The target is the TubC N-terminal docking domain-containing protein, from bacteria.

Target sequence: MDVEAVLDRLMEAGVSVWLDDEGKLRIDKGAPEEIKQLVREHRQELIDVRRAQDFMNRADIRIIRLPLGHLALAYPPRTDMDELRWAARVLKMDSMPLVINDEGLEWISPENWRRRQVARIFEEYRRERLRKAAAEAAEQSMPRRRRA

Starting binder sequence: MNFEDVLDELLGDLAEADPDQFEQFKQSLKTFIRISRQWVMMSRRPGDGDEEADYEEEMLDLAEEILEEIEEAFEEAQEEEEQ

Predicted structure:
């Protein structure tokens, strides 16, 4: 079983796995024993997945959409390209084209960009969830033809 | 990981896709959602209080709901044209 299948099994089981401050792989205490065994068998692969994700976050690597709907990895000009190729292979993104982010991706700074997007999307998401909940409640409690 | 803009772009592409582009846009969105869920799962801090991870999971849940609605609408449109 490859690591992608292990990750799918973890998601299906609702089991969390993380690295602690010492870099040790941890798993939910209540996880089924068969899931714990899979994690132990793939311990180093799962550690590598987390490290690859950490690299991509620190290096501000982003997945972007190309015009024909394919995904690509966008990287800033001074990215360690050997590390990027390693991380992409670990995360099974190595089939995605690598695209340099110079000026066309509206890339300002990783932290400022992330903060701006999270704040904007968080408020928009909150409004969408409120609208959805209100619409569902209205459909269940309101007579269909009362306003017509 | 910054996935909100990509979700918006892919959902927009899918909602406006021509029939010959639909499958590619759908597969890209499904791939991105799967990668992003794995990312959130592996980055989530143990215990309560990871608001960013909670928000990100809710966004991915909403994107998947919208994807399912678009898939159904596309299938219904195709069946009507075949009749």
């Amino acid at each position: 079983m490859d690591v992608e299948a292990v990750l799918d099994r973890l998601m299906e089981a609702g089991v969390s796995v993380w690295l602690d401050d010492e870099g040790k792989l941890r798993i939910d205490k209540g996880a089924p024993e068969e899931i714990k065994q899979l994690v132990r068998e793939h311990r180093q692969e799962l550690i590598d997945v987390r490290r690859a994700q950490d690299f991509m976050n620190r290096a501000d690597i982003r997945i972007i959409r190309l015009p024909l709907g394919h995904l690509a990895l966008a990287y800033p000009p001074r990215t360690d390209m050997d590390e990027l190729r390693w991380a992409a292979r670990v995360l099974k993104m190595d089939s995605m084209p690598l695209v340099i982010n110079d000026e066309g991706l509206e890339w300002i700074s990783p932290e400022n960009w992330r903060r701006r997007q999270v704040a904007r999307i968080f408020e928009e998401y909150r409004r969408e969830r409120l609208r959805k909940a209100a619409a569902e409640a209205a459909e269940q409690s309101m007579p269909r033809r009362r306003r017509a | 990981m910054n996935f909100e803009d990509v979700l918006d772009e892919l959902l927009g592409d899918l909602a406006e896709a021509d029939p010959d582009q639909f499958e590619q846009f759908k597969q890209s969105l499904k791939t991105f959602i799967r990668i992003s869920r794995q990312w959130v799962m592996m980055s989530r801090r143990p215990g309560d209080g990871d608001e960013e991870a909670d928000y990100e999971e809710e966004m991915l849940d909403l994107a998947e709901e919208i994807l399912e609605e678009i898939e159904e609408a596309f299938e219904e449109a195709q069946e009507e044209e075949e009749q």

All structures and binding changes here are computed predictions, and none has been checked by measurement.

## Round 1: Trp39

Q: The binder's Trp39, in helix 2, lies against target Gln53, Met56, Asn57, Leu91 and Met93. What does changing tryptophan 39 to asparagine do?

A: The mutation is computed to be unfavorable. The binder shifts, and Asn39 only grazes target Gln53. A small polar amide probably cannot cover this broad, partly hydrophobic patch.

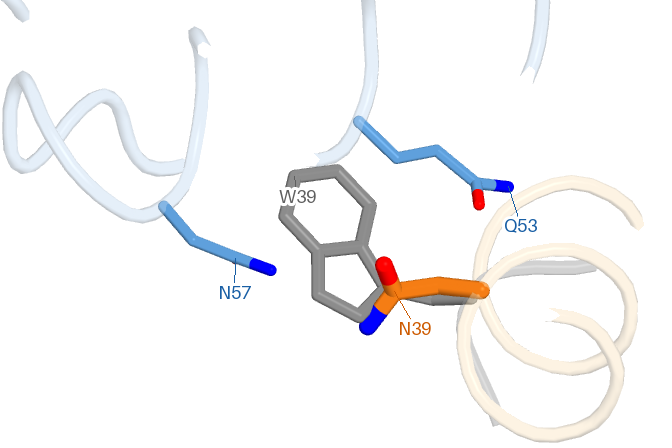
Tryptophan 39 (gray) to asparagine (orange), with target Gln53 and Asn57 (blue). The close-ups each come from a single predicted structure, whose polar contacts are dashed; the description keeps to bonds found in a majority of the models.

## Round 2: Phe32 and Ile35

Q: In helix 2, binder Phe32 touches target Ile63 and binder Ile35 touches target Met93. What about phenylalanine 32 to alanine together with isoleucine 35 to glutamate?

A: The pair is computed to be strongly unfavorable, and the binder cannot be placed reliably. Lost hydrophobic bulk or a charge beside nonpolar residues could be responsible; this round cannot separate them.

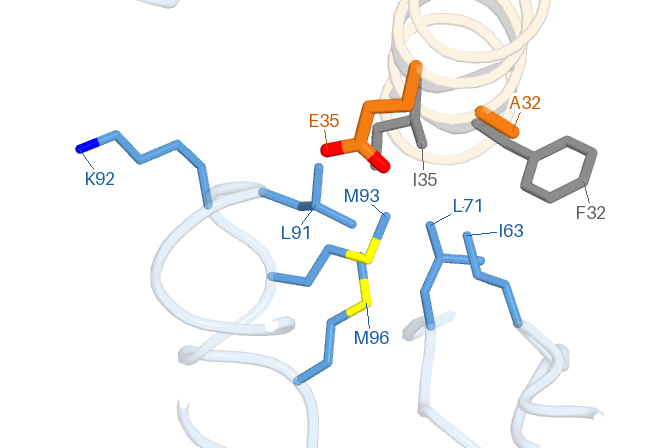
Phenylalanine 32 to alanine and isoleucine 35 to glutamate, with target Ile63, Leu71 and Met93.

## Round 3: Gln24 and Met42

Q: Binder Gln24 meets target His70. Binder Met42 contacts target Leu7, Val49, Arg50 and Gln53, and its backbone hydrogen-bonds to Arg50. How does helix 2 take glutamine 24 to glutamate plus methionine 42 to valine?

A: Together they are computed to be strongly unfavorable, with no dependable binding position. Valine lacks methionine's reach and suits helices less well, but the new charge could also contribute.

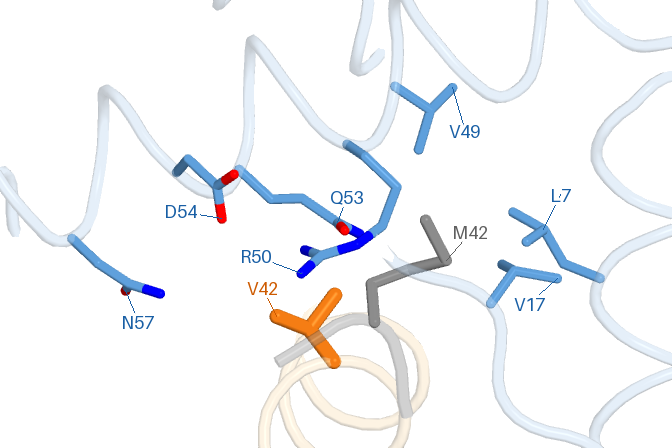
Methionine 42 to valine, with target Leu7, Val49, Arg50 and Gln53.

## Round 4: Arg34

Q: Binder Arg34, in helix 2, forms a salt bridge with target Glu4. What follows from arginine 34 to methionine?

A: This is computed to be unfavorable. Met34 finds no lasting partner, the binder moves, and its Gln38 loses a hydrogen bond to target Glu4. The positive charge likely helps secure this acidic spot.

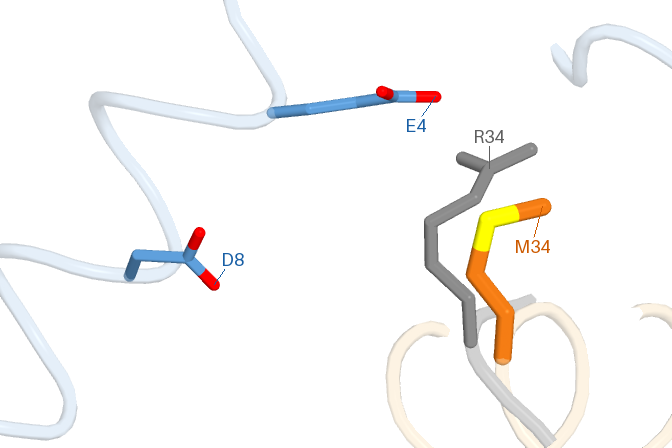
Arginine 34 to methionine, with target Glu4 and Asp8.

## Round 5: Ile35

Q: Binder Ile35 rests on target Met93. What happens with isoleucine 35 to glutamine?

A: Although uncharged, the replacement is computed to be strongly unfavorable, leaving the binder's placement uncertain. A polar amide is probably a poor substitute for a compact hydrocarbon beside methionine.

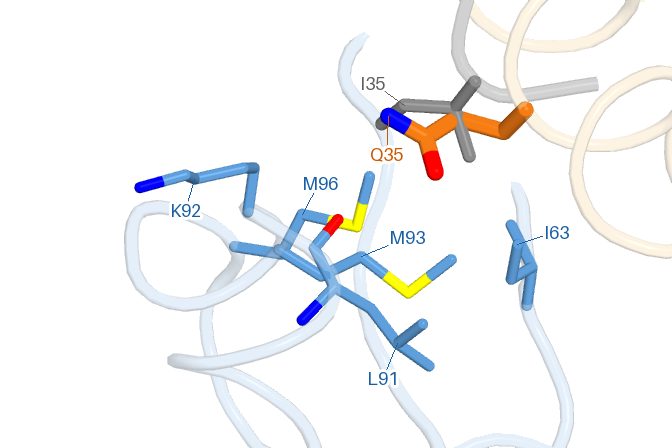
Isoleucine 35 to glutamine, with target Ile63, Leu91 and Met93.

## Round 6: Asp13

Q: In helix 1, binder Asp13 lies against target Arg65 and forms a salt bridge with it. What is the effect of aspartate 13 to glutamate?

A: The effect is computed to be strongly unfavorable, and no trustworthy arrangement emerges. Since the charge is unchanged, the extra length may be the problem, though the contacts do not explain so large a drop.

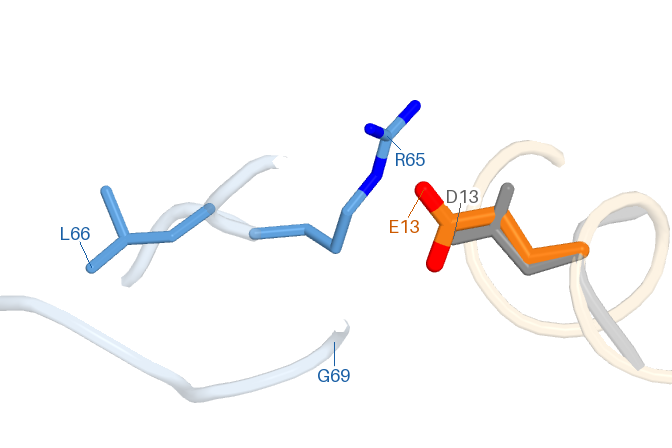
Aspartate 13 to glutamate, with target Arg65, Leu66 and Gly69.

## Round 7: Arg44

Q: Binder Arg44, in the loop after helix 2, only brushes target Ser16 and Trp18. How does arginine 44 to glycine fare?

A: It is computed to be unfavorable. Gly44 still skims target Trp18, while the shifted binder gains contacts from its Glu4 and Leu7 to target Trp113 and from its Asp8 to target Gln117. These gains leave the result unexplained, though glycine may loosen the loop.

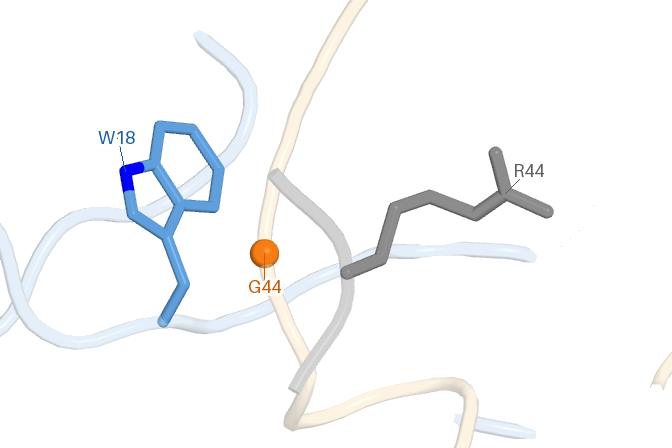
Arginine 44 to glycine, with target Trp18.

## Round 8: Asn2

Q: In the binder's opening loop, Asn2 makes faint contact with target Arg62. What comes of asparagine 2 to methionine?

A: The mutation is computed to be neutral and is not kept. Met2 settles against target Arg62 and Trp107, but binder Met42 slips off target Val49 and Gln53. Gain and loss may cancel.

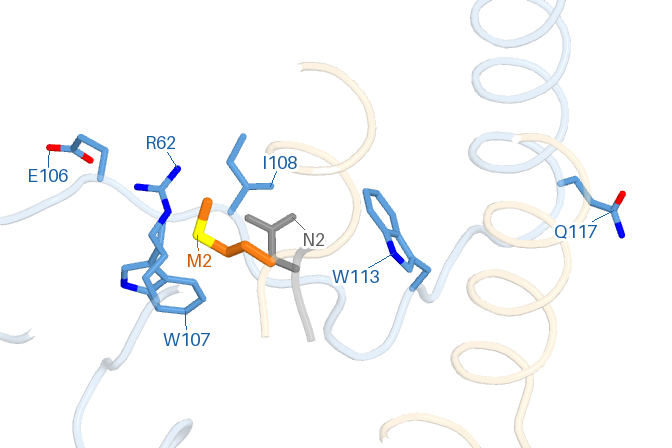
Asparagine 2 to methionine, with target Arg62 and Trp107.

## Round 9: Arg44 and Met59

Q: Binder Arg44 grazes target Ser16 and Trp18, while binder Met59, in helix 3, has no consistent partner. What about arginine 44 to histidine with methionine 59 to glutamate?

A: The combination is computed to be unfavorable. Both new residues make only marginal contact, His44 around target Trp18 and Glu59 with target Arg115. Among other shifts, binder Arg45 gains a salt bridge to target Asp21 and binder Met42 leaves target Val49. Neither mutation can be singled out.

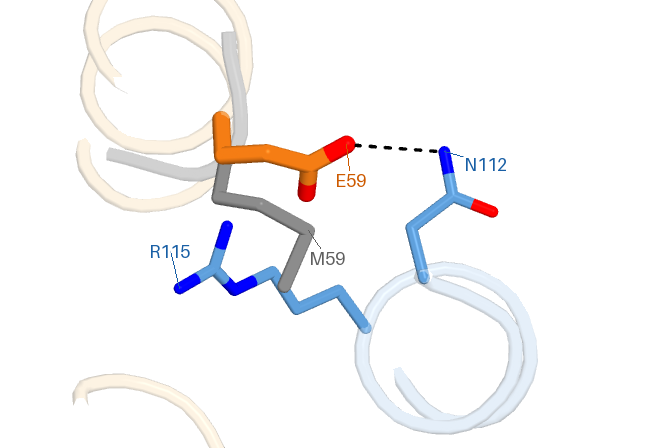
Methionine 59 to glutamate, with target Asn112 and Arg115.

## Round 10: Ser28

Q: Binder Ser28, in helix 2, hydrogen-bonds to the backbone of target Gly69 and touches target Leu71. What does serine 28 to valine do?

A: The change is computed to be unfavorable, and the binding position becomes doubtful. Valine has no hydroxyl for that bond, and its branching may crowd the target's backbone.

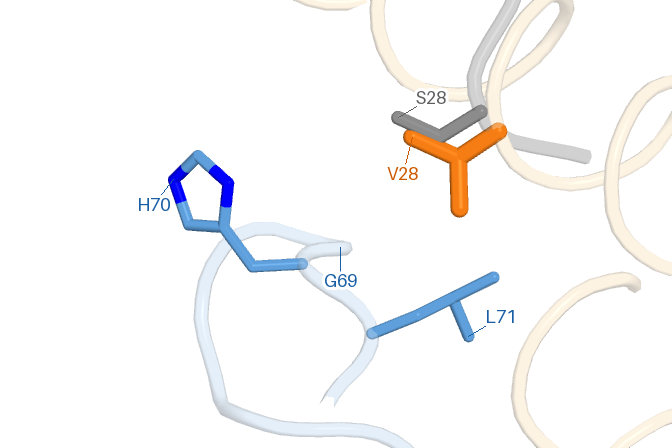
Serine 28 to valine, with target Gly69, His70 and Leu71.

## Round 11: Glu9 and Gln38

Q: Binder Glu9, in helix 1, skims target Arg65. Binder Gln38, in helix 2, hydrogen-bonds to target Glu4 and touches target Leu7 and Met11. How do glutamate 9 to glutamine and glutamine 38 to histidine fare together?

A: They are computed to be favorable, and both enter the working design. Gln9 lies against target Arg65, while His38 contacts target Glu4, Leu7 and Met11 and hydrogen-bonds to target Asp8. Binder Ser28 loses touch with target Leu71. Histidine's polar ring may suit this mixed acidic and hydrophobic surface, but the credit cannot be divided.

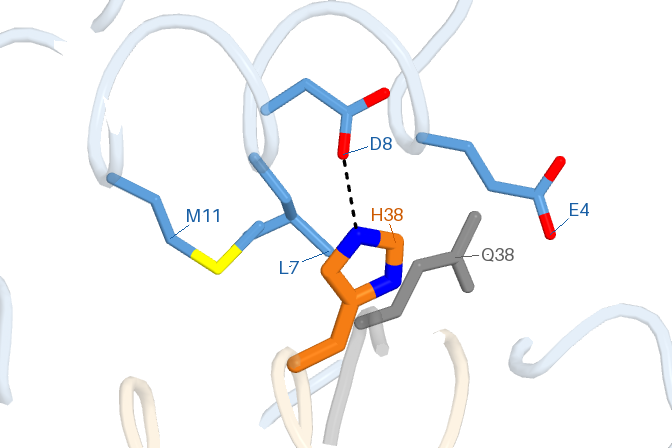
Glutamine 38 to histidine, with target Glu4, Leu7, Asp8 and Met11.

## Round 12: Gln21

Q: Binder Gln21, in helix 2, has no regular contact with the target. What follows from glutamine 21 to histidine?

A: The result is computed to be neutral, so Gln21 stays. His21 reaches target Leu68, while binder Met59 loses a contact with target Trp113, perhaps an even trade.

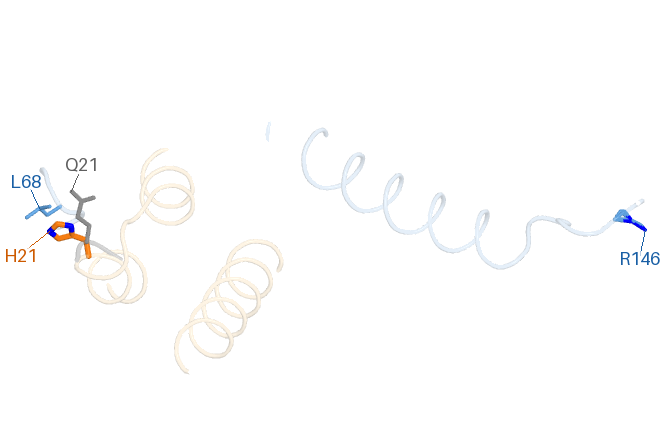
Glutamine 21 to histidine, with target Leu68 and Arg146.

## Round 13: Ile35

Q: Binder Ile35 still sits against target Met93. What about isoleucine 35 to tryptophan?

A: The swap is computed to be unfavorable. Trp35 touches target Ile63 and Met93, and binder Met42 gains target Leu46. However, binder Thr31 loses target Leu71, and binder Trp39 loses target Met93. The large ring probably displaces its neighbors, suggesting that size matters here alongside hydrophobicity.

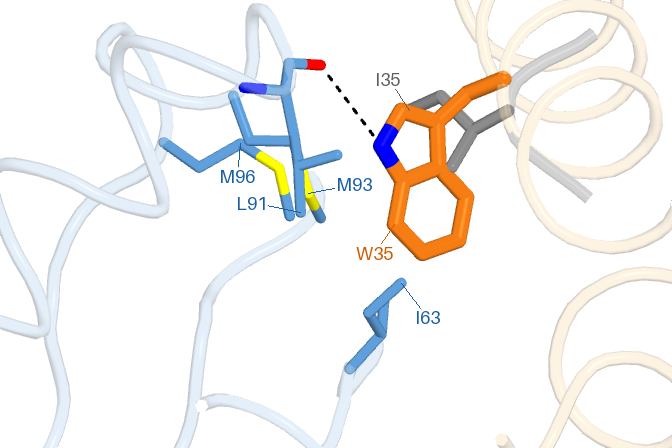
Isoleucine 35 to tryptophan, with target Ile63, Leu91 and Met93.

## Round 14: Asp8

Q: The binder's Asp8, in helix 1, lacks a stable partner on the target. What is the effect of aspartate 8 to phenylalanine?

A: It is computed to be neutral and is set aside. Phe8 meets target Val118, but the binder's Glu4, Tyr55 and Met59 lose contacts around target Trp113 and Arg114. The ring seems to exchange one peripheral foothold for another.

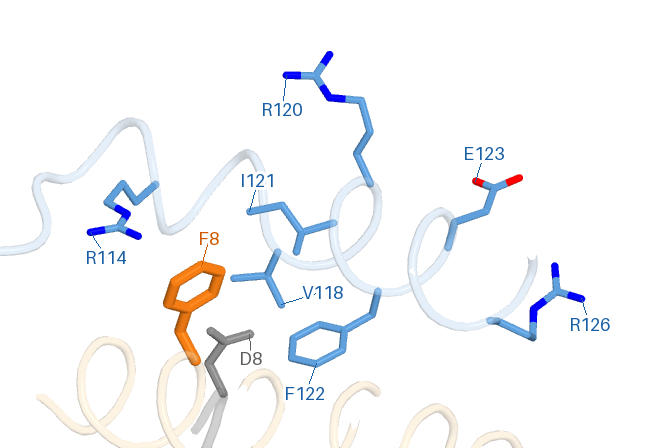
Aspartate 8 to phenylalanine, with target Arg114, Val118 and Phe122.

## Round 15: Met41

Q: Binder Met41, in helix 2, covers target Leu7, Leu10 and Met11. What happens with methionine 41 to phenylalanine?

A: This mutation is computed to be favorable and joins the working design. Phe41 keeps those partners and adds target Val15. As the binder shifts, its Met42 reaches target Leu46 and the backbone of its Trp39 hydrogen-bonds to target Gln53. The broad ring likely fills this hydrophobic patch more completely.

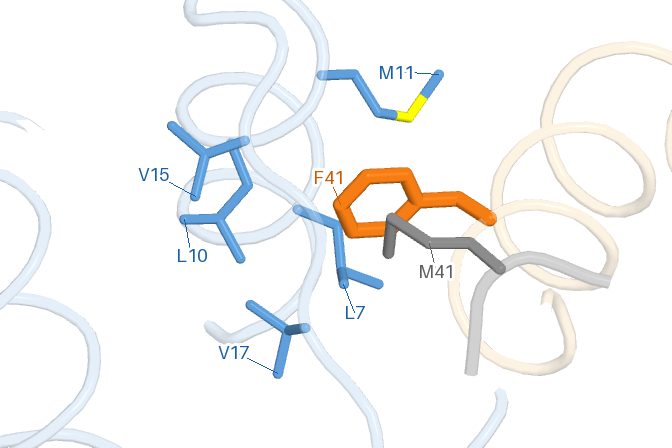
Methionine 41 to phenylalanine, with target Leu7, Leu10, Met11 and Val15.

## Round 16: Asp13

Q: Binder Asp13 retains its salt bridge to target Arg65. How does aspartate 13 to glutamine fare?

A: The substitution is computed to be unfavorable. Gln13 merely brushes target Arg65 and Gly69. Binder Val6 gains target Ile63, but binder Gln24 and Phe25 lose target His70 and Leu68, respectively. Taken with the glutamate result, this suggests that aspartate's short length matters, probably along with its charge.

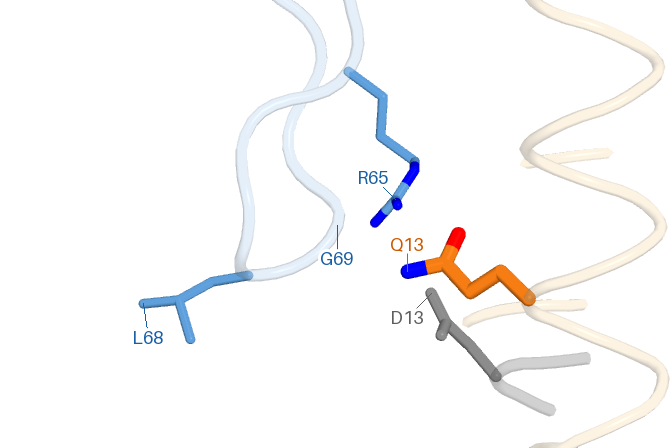
Aspartate 13 to glutamine, with target Arg65, Leu68 and Gly69.

## Round 17: Gln21

Q: With Phe41 now in the binder, its Gln21 still has no regular partner. What does glutamine 21 to histidine do in this setting?

A: Once again it is computed to be neutral and is not adopted. His21 touches target Leu68. Binder Leu10 and Ser28 gain contact with target Gly69, while contacts with target Leu71 and His70 are lost, apparently with no net benefit.

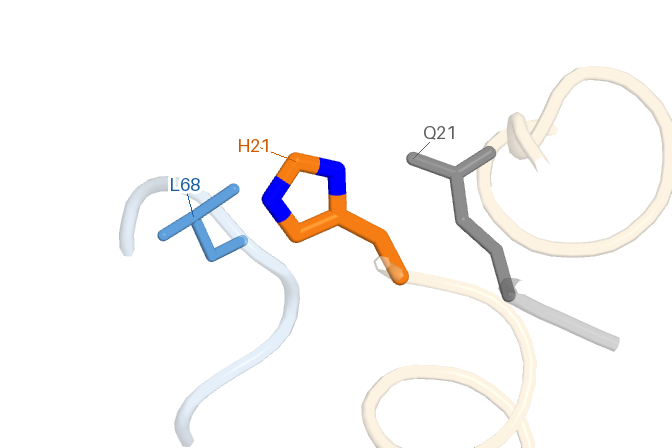
Glutamine 21 to histidine, with target Leu68.

## Round 18: Phe32

Q: Binder Phe32 now lies against target Ile63 and Leu71. What comes of phenylalanine 32 to leucine?

A: The change is computed to be favorable and is carried into the working design. Leu32 touches only target Ile63, which binder Phe3 and Val6 now also reach, and binder Met1 meets target Met56. The binder's Gln9, Leu10 and Phe25 lose target Arg65, Leu71 and Leu68, respectively. A smaller but still substantial hydrophobic side chain may let helix 1 settle closer to the target's strand.

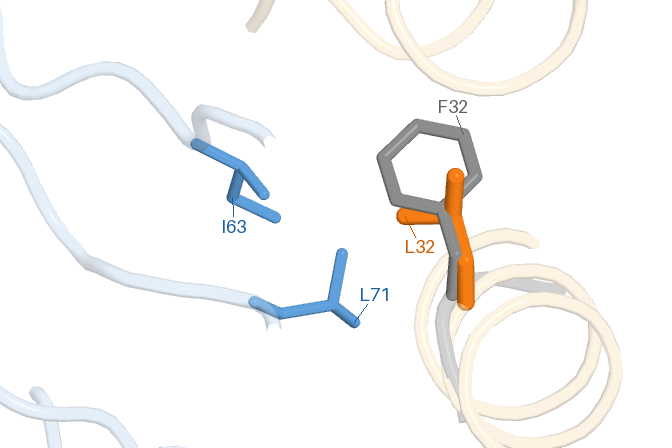
Phenylalanine 32 to leucine, with target Ile63 and Leu71.

## Round 19: Ser36

Q: Binder Ser36, in helix 2, makes no sustained contact with the target. What about serine 36 to methionine?

A: The outcome is computed to be neutral, and Ser36 remains. The binder shifts, but Met36 finds no partner either, probably because the target is out of reach.

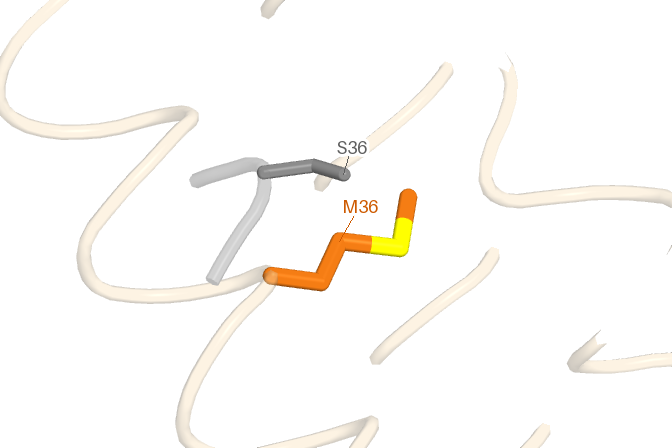
Serine 36 to methionine, with no target residue near enough to draw.

## The final design

The best design overall is the working design from round 18. It carries glutamate 9 to glutamine, phenylalanine 32 to leucine, glutamine 38 to histidine and methionine 41 to phenylalanine. It is computed to be far more favorable than the start, with a confidently predicted interface.

Final binder sequence: MNFEDVLDQLLGDLAEADPDQFEQFKQSLKTLIRISRHWVFMSRRPGDGDEEADYEEEMLDLAEEILEEIEEAFEEAQEEEEQ

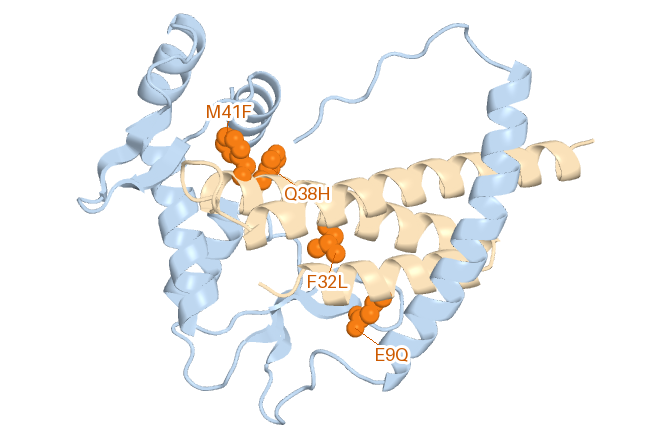
The final complex, with the target pale blue, the binder pale orange and the side chains that differ from the start as orange spheres.

## What this target wants

The predictions favor a hydrophobic face on the binder's helix 2, sized to each patch. That means a large ring at 39 for target Met56, Leu91 and Met93, and phenylalanine at 41 for target Leu7, Leu10, Met11 and Val15. Medium aliphatic side chains suit 32 and 35, facing target Ile63 and Met93. Binder Met42 also makes extensive contact, though it was never changed alone.

Around this core, they favor specific polar partners on the binder: Asp13 for target Arg65, Ser28 for the backbone of target Gly69, and Arg34 for target Glu4. Binder His38 fits beside target Asp8, but its predicted benefit was seen only together with Gln9.

In the binder, the predictions argue against polar or oversized residues at 35, a small polar one at 39, longer side chains at 13, glycine at 44, and losing the hydroxyl at 28 or the charge at 34. The larger side chains tried at 2, 8, 21 and 36 bring no computed gain, even when they add a contact.